Side-chain choices in a minibinder against the TipAS domain

Target, the TipAS antibiotic-recognition domain-containing protein from Actinomycetes: MQPDRTYGSSGLDQTEATADGTALIGNFESHTRHLSSPEEREALARKIGEEWNQISSRLAELYATGVPSDDPRAQEVIQQHYNWLRYFWTPDRDSYLRLAEVYANQPKFRKRIERRKPKGLAGYLRDAMTTYAWARLS

Starting binder, 88 residues: DFFDKALNAILLLADLKAMKFFLKKYKGKEAEESYKEFEKLIDELVDNEDTLSKKEKIEIFKKLFKLTSPIFDVFKDVLLEEEKKLNQ

Predicted structure:
């Protein structure tokens, strides 16, 4: 399945930030506009959270056992991470690379990724996302 | 745990630049103040997650979901259900 088109042609200025924010809102509204009941909304919320737990736990297992971030097993997990983001937006290469650096370098993100998981996991995730971005995205 | 999942969704699905743009678009002139409040609430959850009571977390998430509506409104029904469980 090909990713949706994104606003990844924007530079590093305000226009880029605006395009990313607009894509985020549009993608999320597209995923939720057909949900008419509290039960459907609750099911989606639980699915979103459960998928992140599965992704992060699998990635932590691979990291802890010494699997390189460019190994096909790690890259399969990153494919799941990319699909998980598409609940909210479809990153292009530059956007995915920037998110990877946010995960590794901003303390709020690093702390959440590594909570009850091996230290260094955020860097491993960043490295795996970087490999994925250059191999699979444009 | 719902609270862990909701915090992950808020933090890990979009970078802070995209969130700042969203608040500017939806909050207009109040965007800078709203972003500071967003950061404050996130810091409170991240720094105190293991010491906050469930009741305290619910109140923080109510403020967060109000600030970020409609992006994370999908979690609002679950939050209200968690609040109902506490009141029994």
């Amino acid at each position: 399945m090909q990713p949706d088109r994104t606003y990844g042609s924007s530079g590093l200025d305000q226009t880029e930030a605006t395009a990313d924010g607009t894509a985020l809102i549009g993608n999320f509204e597209s995923h939720t506009r057909h949900l008419s009941s509290p039960e459907e909304r609750e099911a989606l919320a639980r699915k979103i959270g459960e998928e992140w737990n599965q992704i992060s736990s699998r990635l932590a297992e691979l990291y802890a056992t010494g699997v390189p971030s460019d190994d096909p097993r790690a890259q399969e997990v990153i494919q799941q991470h990319y699909n998980w983001l598409r609940y909210f937006w479809t990153p292009d290469r530059d956007s995915y690379l920037r998110l990877a650096e946010v995960y590794a370098n901003q303390p709020k993100f690093r702390k959440r990724i590594e909570r009850r998981k091996p230290k260094g996991l955020a860097g491993y995730l960043r490295d795996a996302m970087t490999t994925y971005a250059w191999a699979r995205l444009s | 745990d719902f609270f862990d999942k909701a915090l992950n969704a808020i933090l890990l699905l979009a970078d802070l630049k995209a969130m700042k743009f969203f608040l500017k678009k939806y909050k207009g002139k109040e965007a800078e103040e709203s972003y500071k409040e967003f950061e404050k609430l996130i810091d409170e959850l991240v720094d105190n997650e293991d010491t906050l009571s469930k009741k305290e977390k619910i109140e923080i998430f109510k403020k967060l979901f109000k600030l970020t509506s409609p992006i994370f409104d999908v979690f609002k029904d679950v939050l209200l259900e968690e609040e109902k469980k506490l009141n029994q």

The site is largely helical. The target offers aromatic side chains such as W52, W84, F88, Y103 and F109, aliphatic patches around I25, A45 and I48, and a basic stretch from K108 to R116. The binder meets these mainly with helices 1, 2, 3 and 5.

The outcomes and structures below reflect how a computer model sees the interface, and none is a laboratory measurement. Every substitution is in the binder, and each design is compared with its parent, the best design up to that point.

1. What does F75->D do in helix 5? Prediction: The modelled interaction gets much weaker. The parent's F75 rests against target A45 and I48, whereas with aspartate the binder cannot be placed with confidence. There are no reliable new contacts to read, but a charged group is probably a poor replacement for a ring on this nonpolar patch. The starting binder remains the parent.

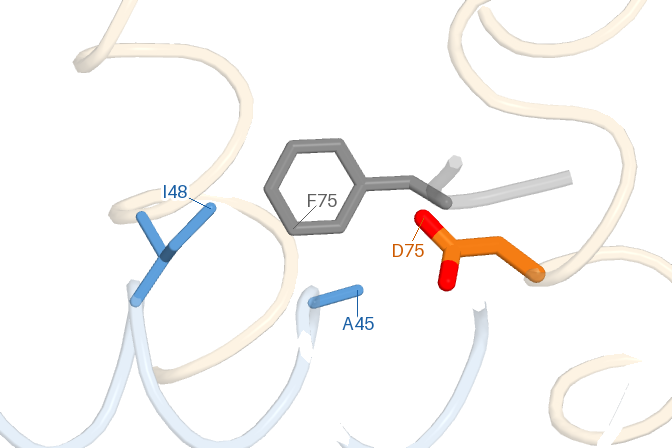
F75->D beside target A45 and I48, with the old side chain in gray, the new one in orange and target residues in blue. In every panel, a dashed line is a polar contact in that particular model; the text goes by what most predictions agree on, which may be fewer bonds.

2. How does L13->S in helix 1 fare? Prediction: Predicted affinity rises sharply. Like leucine, serine contacts target W84 and F88, and it adds a backbone hydrogen bond to target W89. Binder L11 also reaches target K108. The smaller side chain may let the end of the helix settle into a better hydrogen-bonding position. This design becomes the parent.

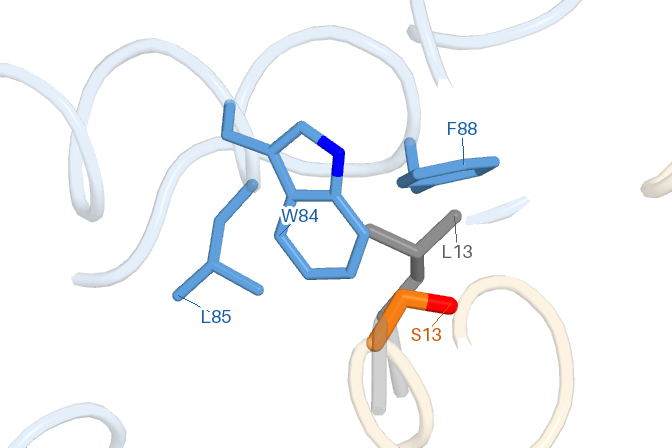
L13->S with target W84, L85 and F88.

3. What follows from A9->G/I71->M, in helices 1 and 5? Prediction: The pair is far inferior by the score. Binder A9 grazes target I48, W84 and F88, and glycine keeps only the last two. Methionine retains the contact of binder I71 with target L24 and adds target F28, which binder V74 loses. Glycine may destabilize its helix, or methionine may displace a neighbour, but their effects cannot be separated. Neither is kept.

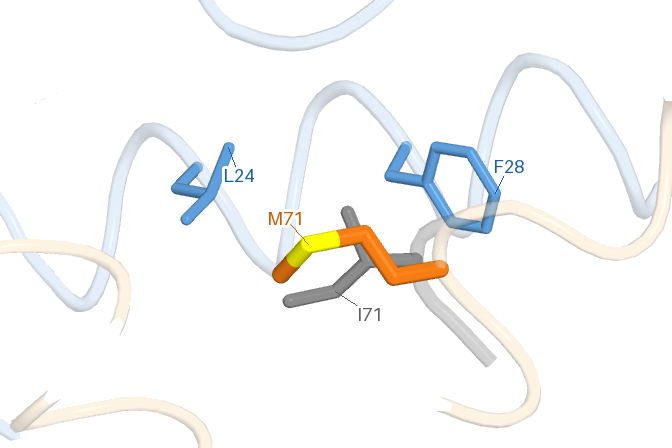
I71->M with target L24 and F28.

4. What is the effect of L16->P in helix 2? Prediction: Predicted affinity increases. Leucine contacts target F109, while proline lies against both F109 and V102. Binder K17 also meets target R98, although this brings two positive charges close. Proline is often comfortable at the start of a helix, and its rigid ring may hold this turn against the nonpolar surface. The parent now carries L13->S/L16->P.

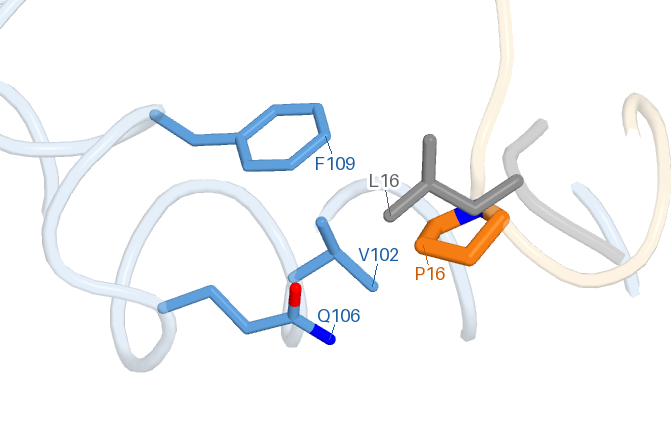
L16->P with target V102, Q106 and F109.

5. Does K5->R in helix 1 make a difference? Prediction: Predicted affinity stays about level. Arginine keeps lysine's contact with target G49 and forms a salt bridge to target E50, but it also approaches the positive target R46. Attraction and repulsion may offset each other. New contacts from binder F22 and Y26 to target W89 and E29, respectively, bring no net advantage, and the parent stays.

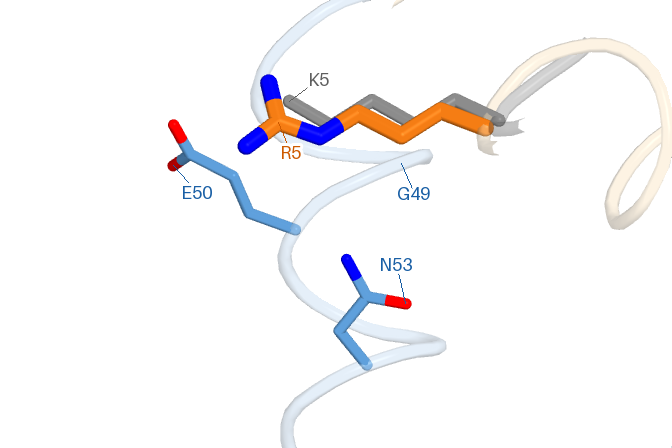
K5->R with target G49, E50 and N53.

6. What happens with N8->D in helix 1? Prediction: The modelled interaction is about as strong as before. Both side chains lie against target W52, and asparagine's hydrogen bond to target R112 becomes a salt bridge. Binder helix 3 gains contacts along the basic stretch, while binder D4 loses its backbone hydrogen bond to target R112. A neutral partner seems to serve this arginine as well as a charged one. The parent is unchanged.

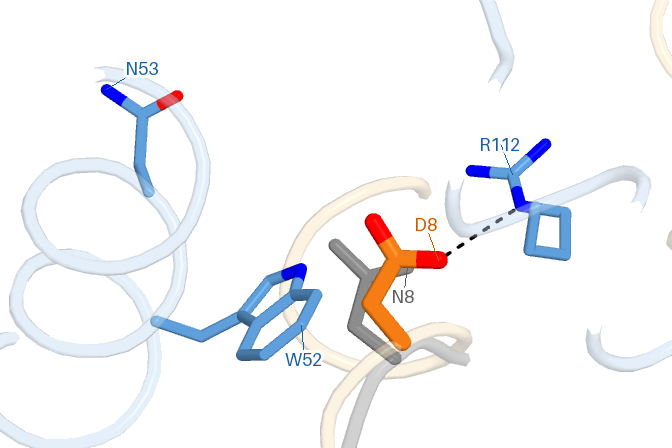
N8->D with target W52, N53 and R112.

7. How does N8->S compare with the parent? Prediction: The two are roughly equal by the score. Serine preserves the hydrogen bond to target R112 but gives up the contact with target W52. Elsewhere, binder F75 trades target I48 for F88. This suggests that the polar link matters more at binder position 8 than touching the tryptophan does. The parent keeps asparagine.

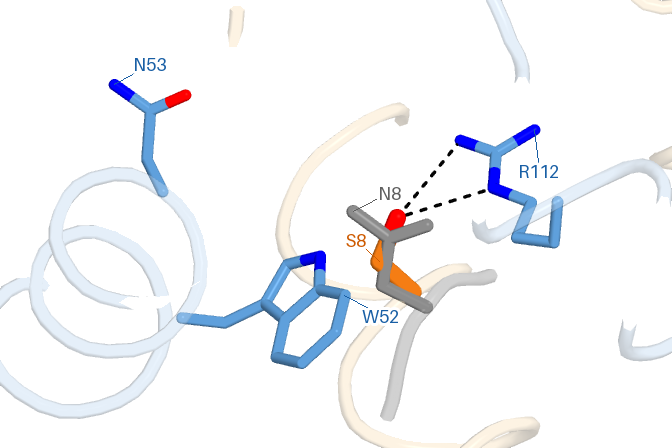
N8->S with target W52, N53 and R112.

8. What does F22->H do in helix 2? Prediction: Predicted affinity is essentially unchanged. Histidine sits against target I25 just as phenylalanine does, and binder P70 picks up a contact with target E29. A smaller, more polar ring appears adequate here, but the substitution is not carried forward.

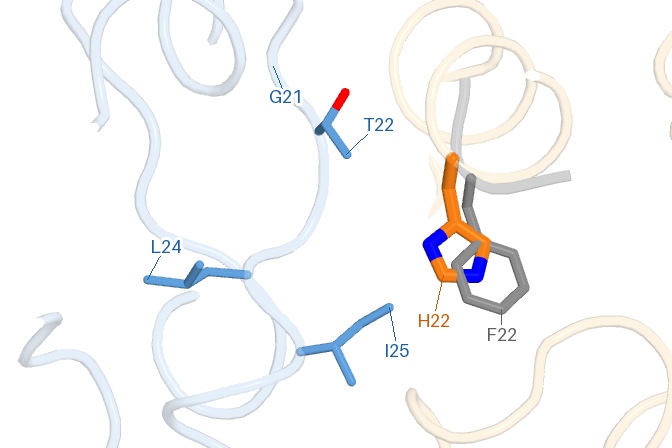
F22->H with target G21, T22, L24 and I25.

9. What comes of N8->V in helix 1? Prediction: Predicted affinity falls. Valine touches target W52 and R112, but its side chain cannot make asparagine's hydrogen bond. Target R112 also loses its contact with binder L7 and its backbone hydrogen bond with binder D4, and binder P16 leaves target F109. Added contacts with target F28 and F88 do not compensate. The missing polar partner for the arginine is a likely cause, and the parent stands.

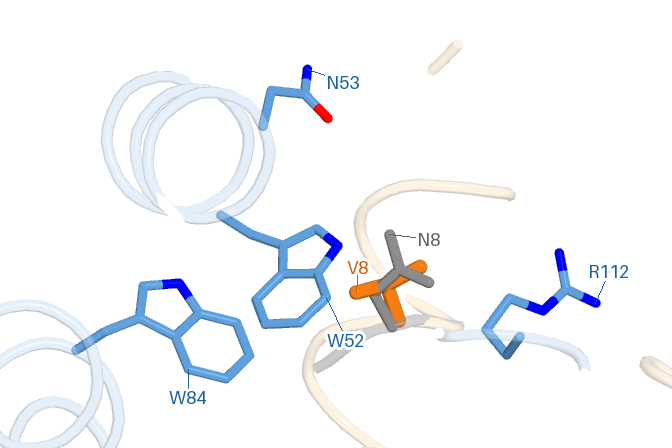
N8->V with target W52, N53, W84 and R112.

10. How does N8->L fare at the same position? Prediction: Predicted affinity decreases steeply. Leucine touches target R112 without a hydrogen bond and no longer contacts target W52. Among other shifts, binder P16 again leaves target F109, and binder V74 exchanges target R41 for I48. Both polar replacements at position 8 are tolerated and both nonpolar ones are costly, so hydrogen bonding probably matters, with leucine's bulk perhaps adding to the penalty. Asparagine stays.

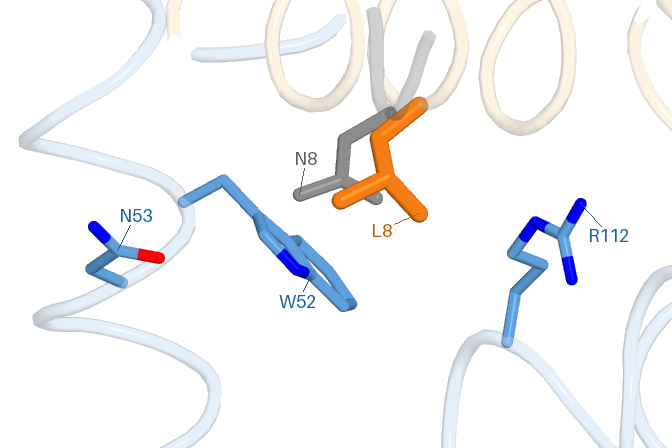
N8->L with target W52, N53 and R112.

11. What is the effect of F21->Y in helix 2? Prediction: The modelled interaction gets weaker. Phenylalanine lies against target D20, G21 and T22, whereas tyrosine only brushes target Y7 and T18 in an altered pose. The added hydroxyl may be hard to accommodate where the plain ring sits. A new salt bridge from binder D47 to target K111 does not make up the difference, and the parent is retained.

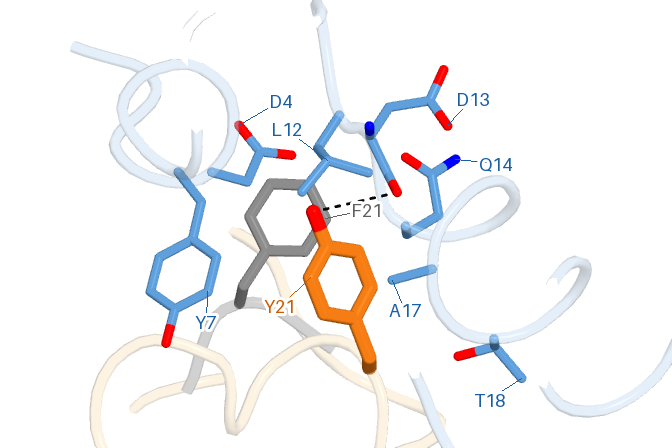
F21->Y, with the old binder overlaid on the new pose, among target residues including Y7, A17 and T18.

12. What happens with L12->W in helix 1? Prediction: This design is far inferior by the score. Leucine nestles among target W52, W84, Y103, F109 and I113, with a backbone hydrogen bond to Y103. Tryptophan keeps all of these and adds target R112. However, binder D4 loses a salt bridge to target R115, and binder P16 loses target F109. The large ring may wedge neighbouring parts of the interface apart, so extra contact need not mean a better fit. The parent keeps leucine.

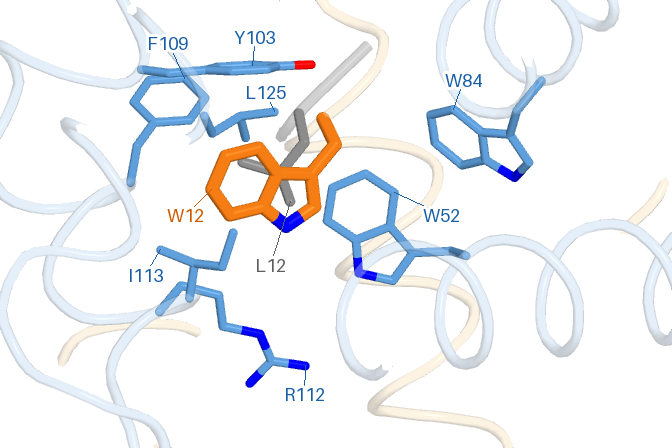
L12->W with target W52, W84, Y103, F109, R112 and I113.

13. Does V78->T in helix 5 change anything? Prediction: Predicted affinity holds about steady. Valine rests on target E42, while the similarly sized but polar threonine only skims E42 and A45. Binder D77 takes up contact with target E42, and binder E39 forms a salt bridge to target K108. Valine's contact seems either minor or easily replaced. The parent stays.

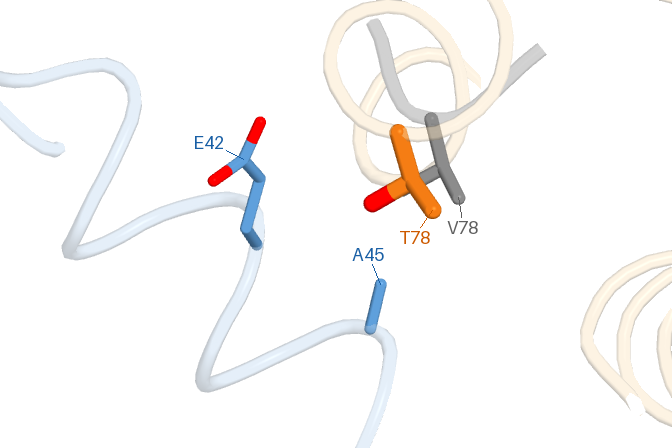
V78->T with target E42 and A45.

14. What follows from L12->F/V74->I, in helices 1 and 5? Prediction: Predicted affinity decreases. Phenylalanine retains leucine's contacts and adds target R112. Isoleucine retains valine's contacts with target F28, R41, L44 and A45 and adds T32, while binder F75 loses target I48. Crowding at binder position 12 would agree with design 12, but both side chains grow here, so neither can be blamed alone. The pair is dropped.

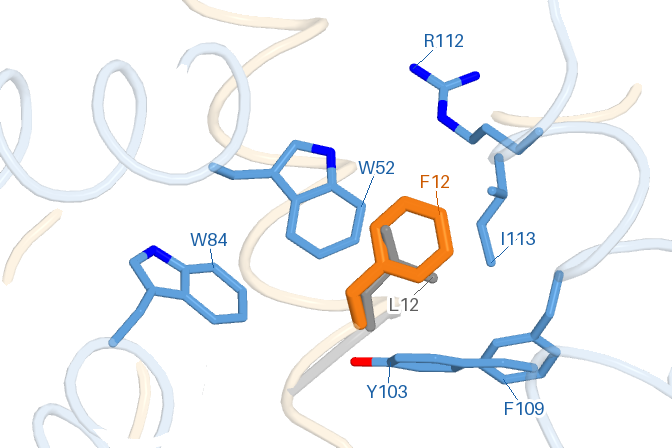
L12->F with target W52, W84, Y103, F109, R112 and I113.

15. What does L11->P do in helix 1? Prediction: The modelled interaction becomes far weaker. Leucine spans target K108, F109 and R112, but proline makes only a glancing contact with F109, which binder P16 also loses. Unlike position 16, this position comes late in a helix, where proline's missing backbone NH probably disrupts the structure. The parent is unchanged.

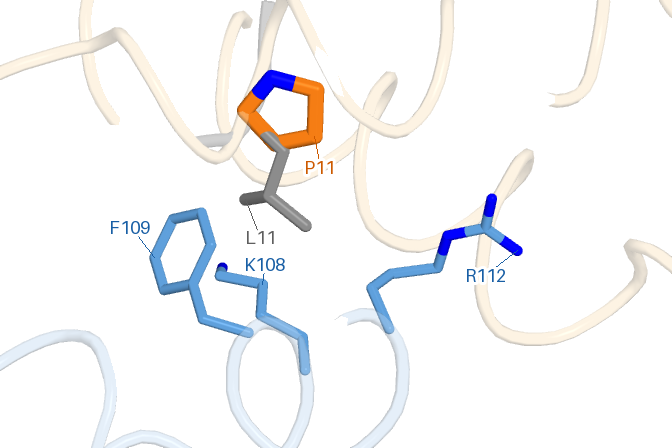
L11->P with target K108, F109 and R112.

16. How does L11->Y/D77->Y, in helices 1 and 5, compare? Prediction: It is on a par with the parent by the score. Binder Y11 covers target K108, F109 and R112, as leucine does. Binder Y77 gives up aspartate's contact with target P38 and salt bridge to target R41, and only grazes target E42. Both substitutions may be harmless, or a gain from one may mask a loss from the other. Neither is kept.

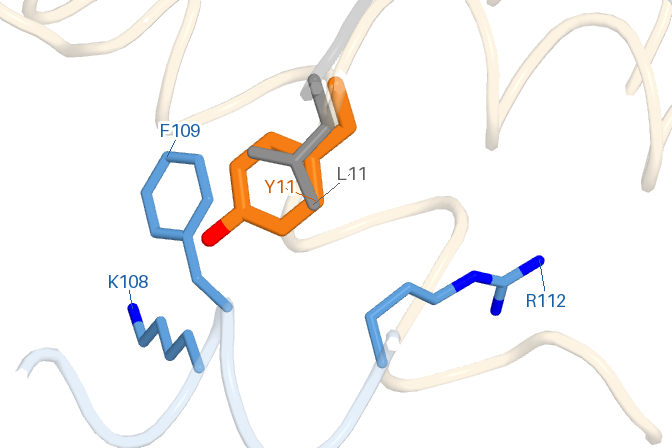
L11->Y with target K108, F109 and R112.

17. What comes of L7->D in helix 1? Prediction: Predicted affinity falls a long way. Leucine lies against target R112. Aspartate could in principle pair with that arginine, but the design has no dependable modelled pose, so its contacts cannot explain the result. Lost nonpolar packing and aspartate's low helix propensity are both plausible causes. The parent stands.

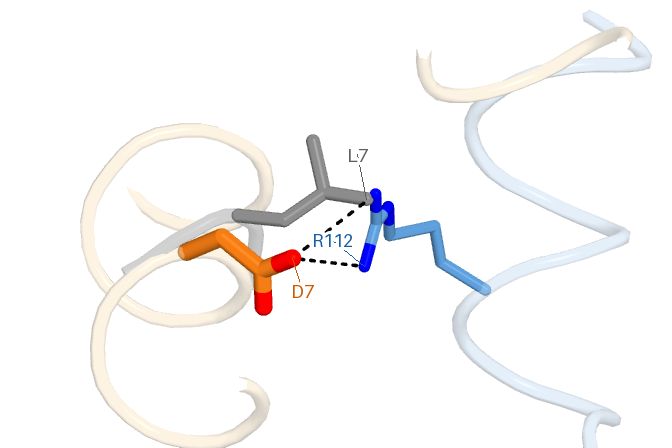
L7->D with target R112.

18. What happens with A18->V/K25->R, both in helix 2? Prediction: The modelled interaction gets stronger. Alanine scarcely reaches target G21 and L24, whereas valine sits against target W89. Lysine only brushes target T22, whereas arginine lies on target I25. Binder V46 also gains contacts with target K108 and K111, and binder D47 forms a salt bridge to the latter. Filling out loose contacts probably helps, although the credit belongs to the pair. Both substitutions are kept.

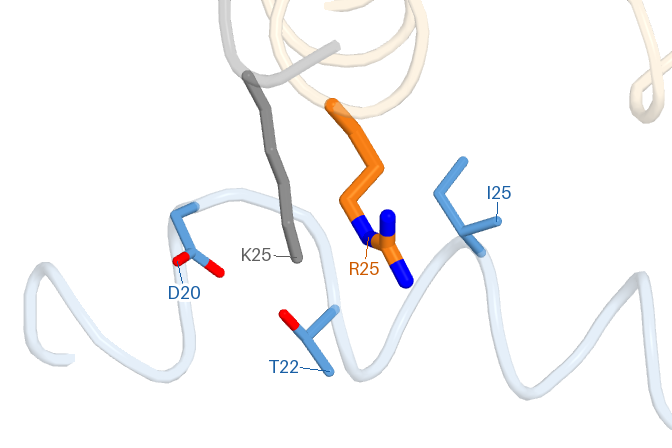
K25->R with target D20, T22 and I25.

Design 18 is the best overall, carrying L13->S/L16->P/A18->V/K25->R. Its predicted affinity is far above that of the starting binder, and its interface is modelled with confidence.

Final sequence: DFFDKALNAILLSADPKVMKFFLKRYKGKEAEESYKEFEKLIDELVDNEDTLSKKEKIEIFKKLFKLTSPIFDVFKDVLLEEEKKLNQ

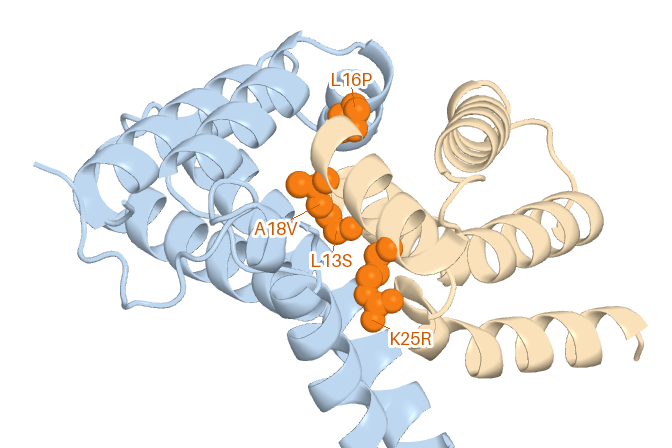
The whole final complex, with the target in pale blue, the binder in pale orange and side chains that differ from the start as orange spheres.

For this target, the predictions favor a closely fitted binder helix 1. That means leucine at position 7 against target R112, a small hydrogen-bonding residue (N, D or S) at 8, and leucine at 12 among the target's aromatic rings. Position 11 suits leucine, and possibly tyrosine, while position 13 strongly prefers serine to leucine.

In binder helix 2, they favor proline at 16, phenylalanine at 21, and valine at 18 together with arginine at 25. In helix 5, the nonpolar ring of F75 appears to be an anchor. Acidic binder residues D4, D43, D47, E49 and D50 complement the target's basic stretch, although their individual worth is untested. Binder positions 5, 22 and 78 tolerate the similarly shaped replacements tried.

The predictions argue against aspartate at binder position 7 or 75, nonpolar side chains at 8, proline at 11, tryptophan at 12 and tyrosine at 21, as well as the pairs A9->G/I71->M and L12->F/V74->I. Overall, they tend to favor modest added bulk where contact is loose, and to penalize it where the fit is already close.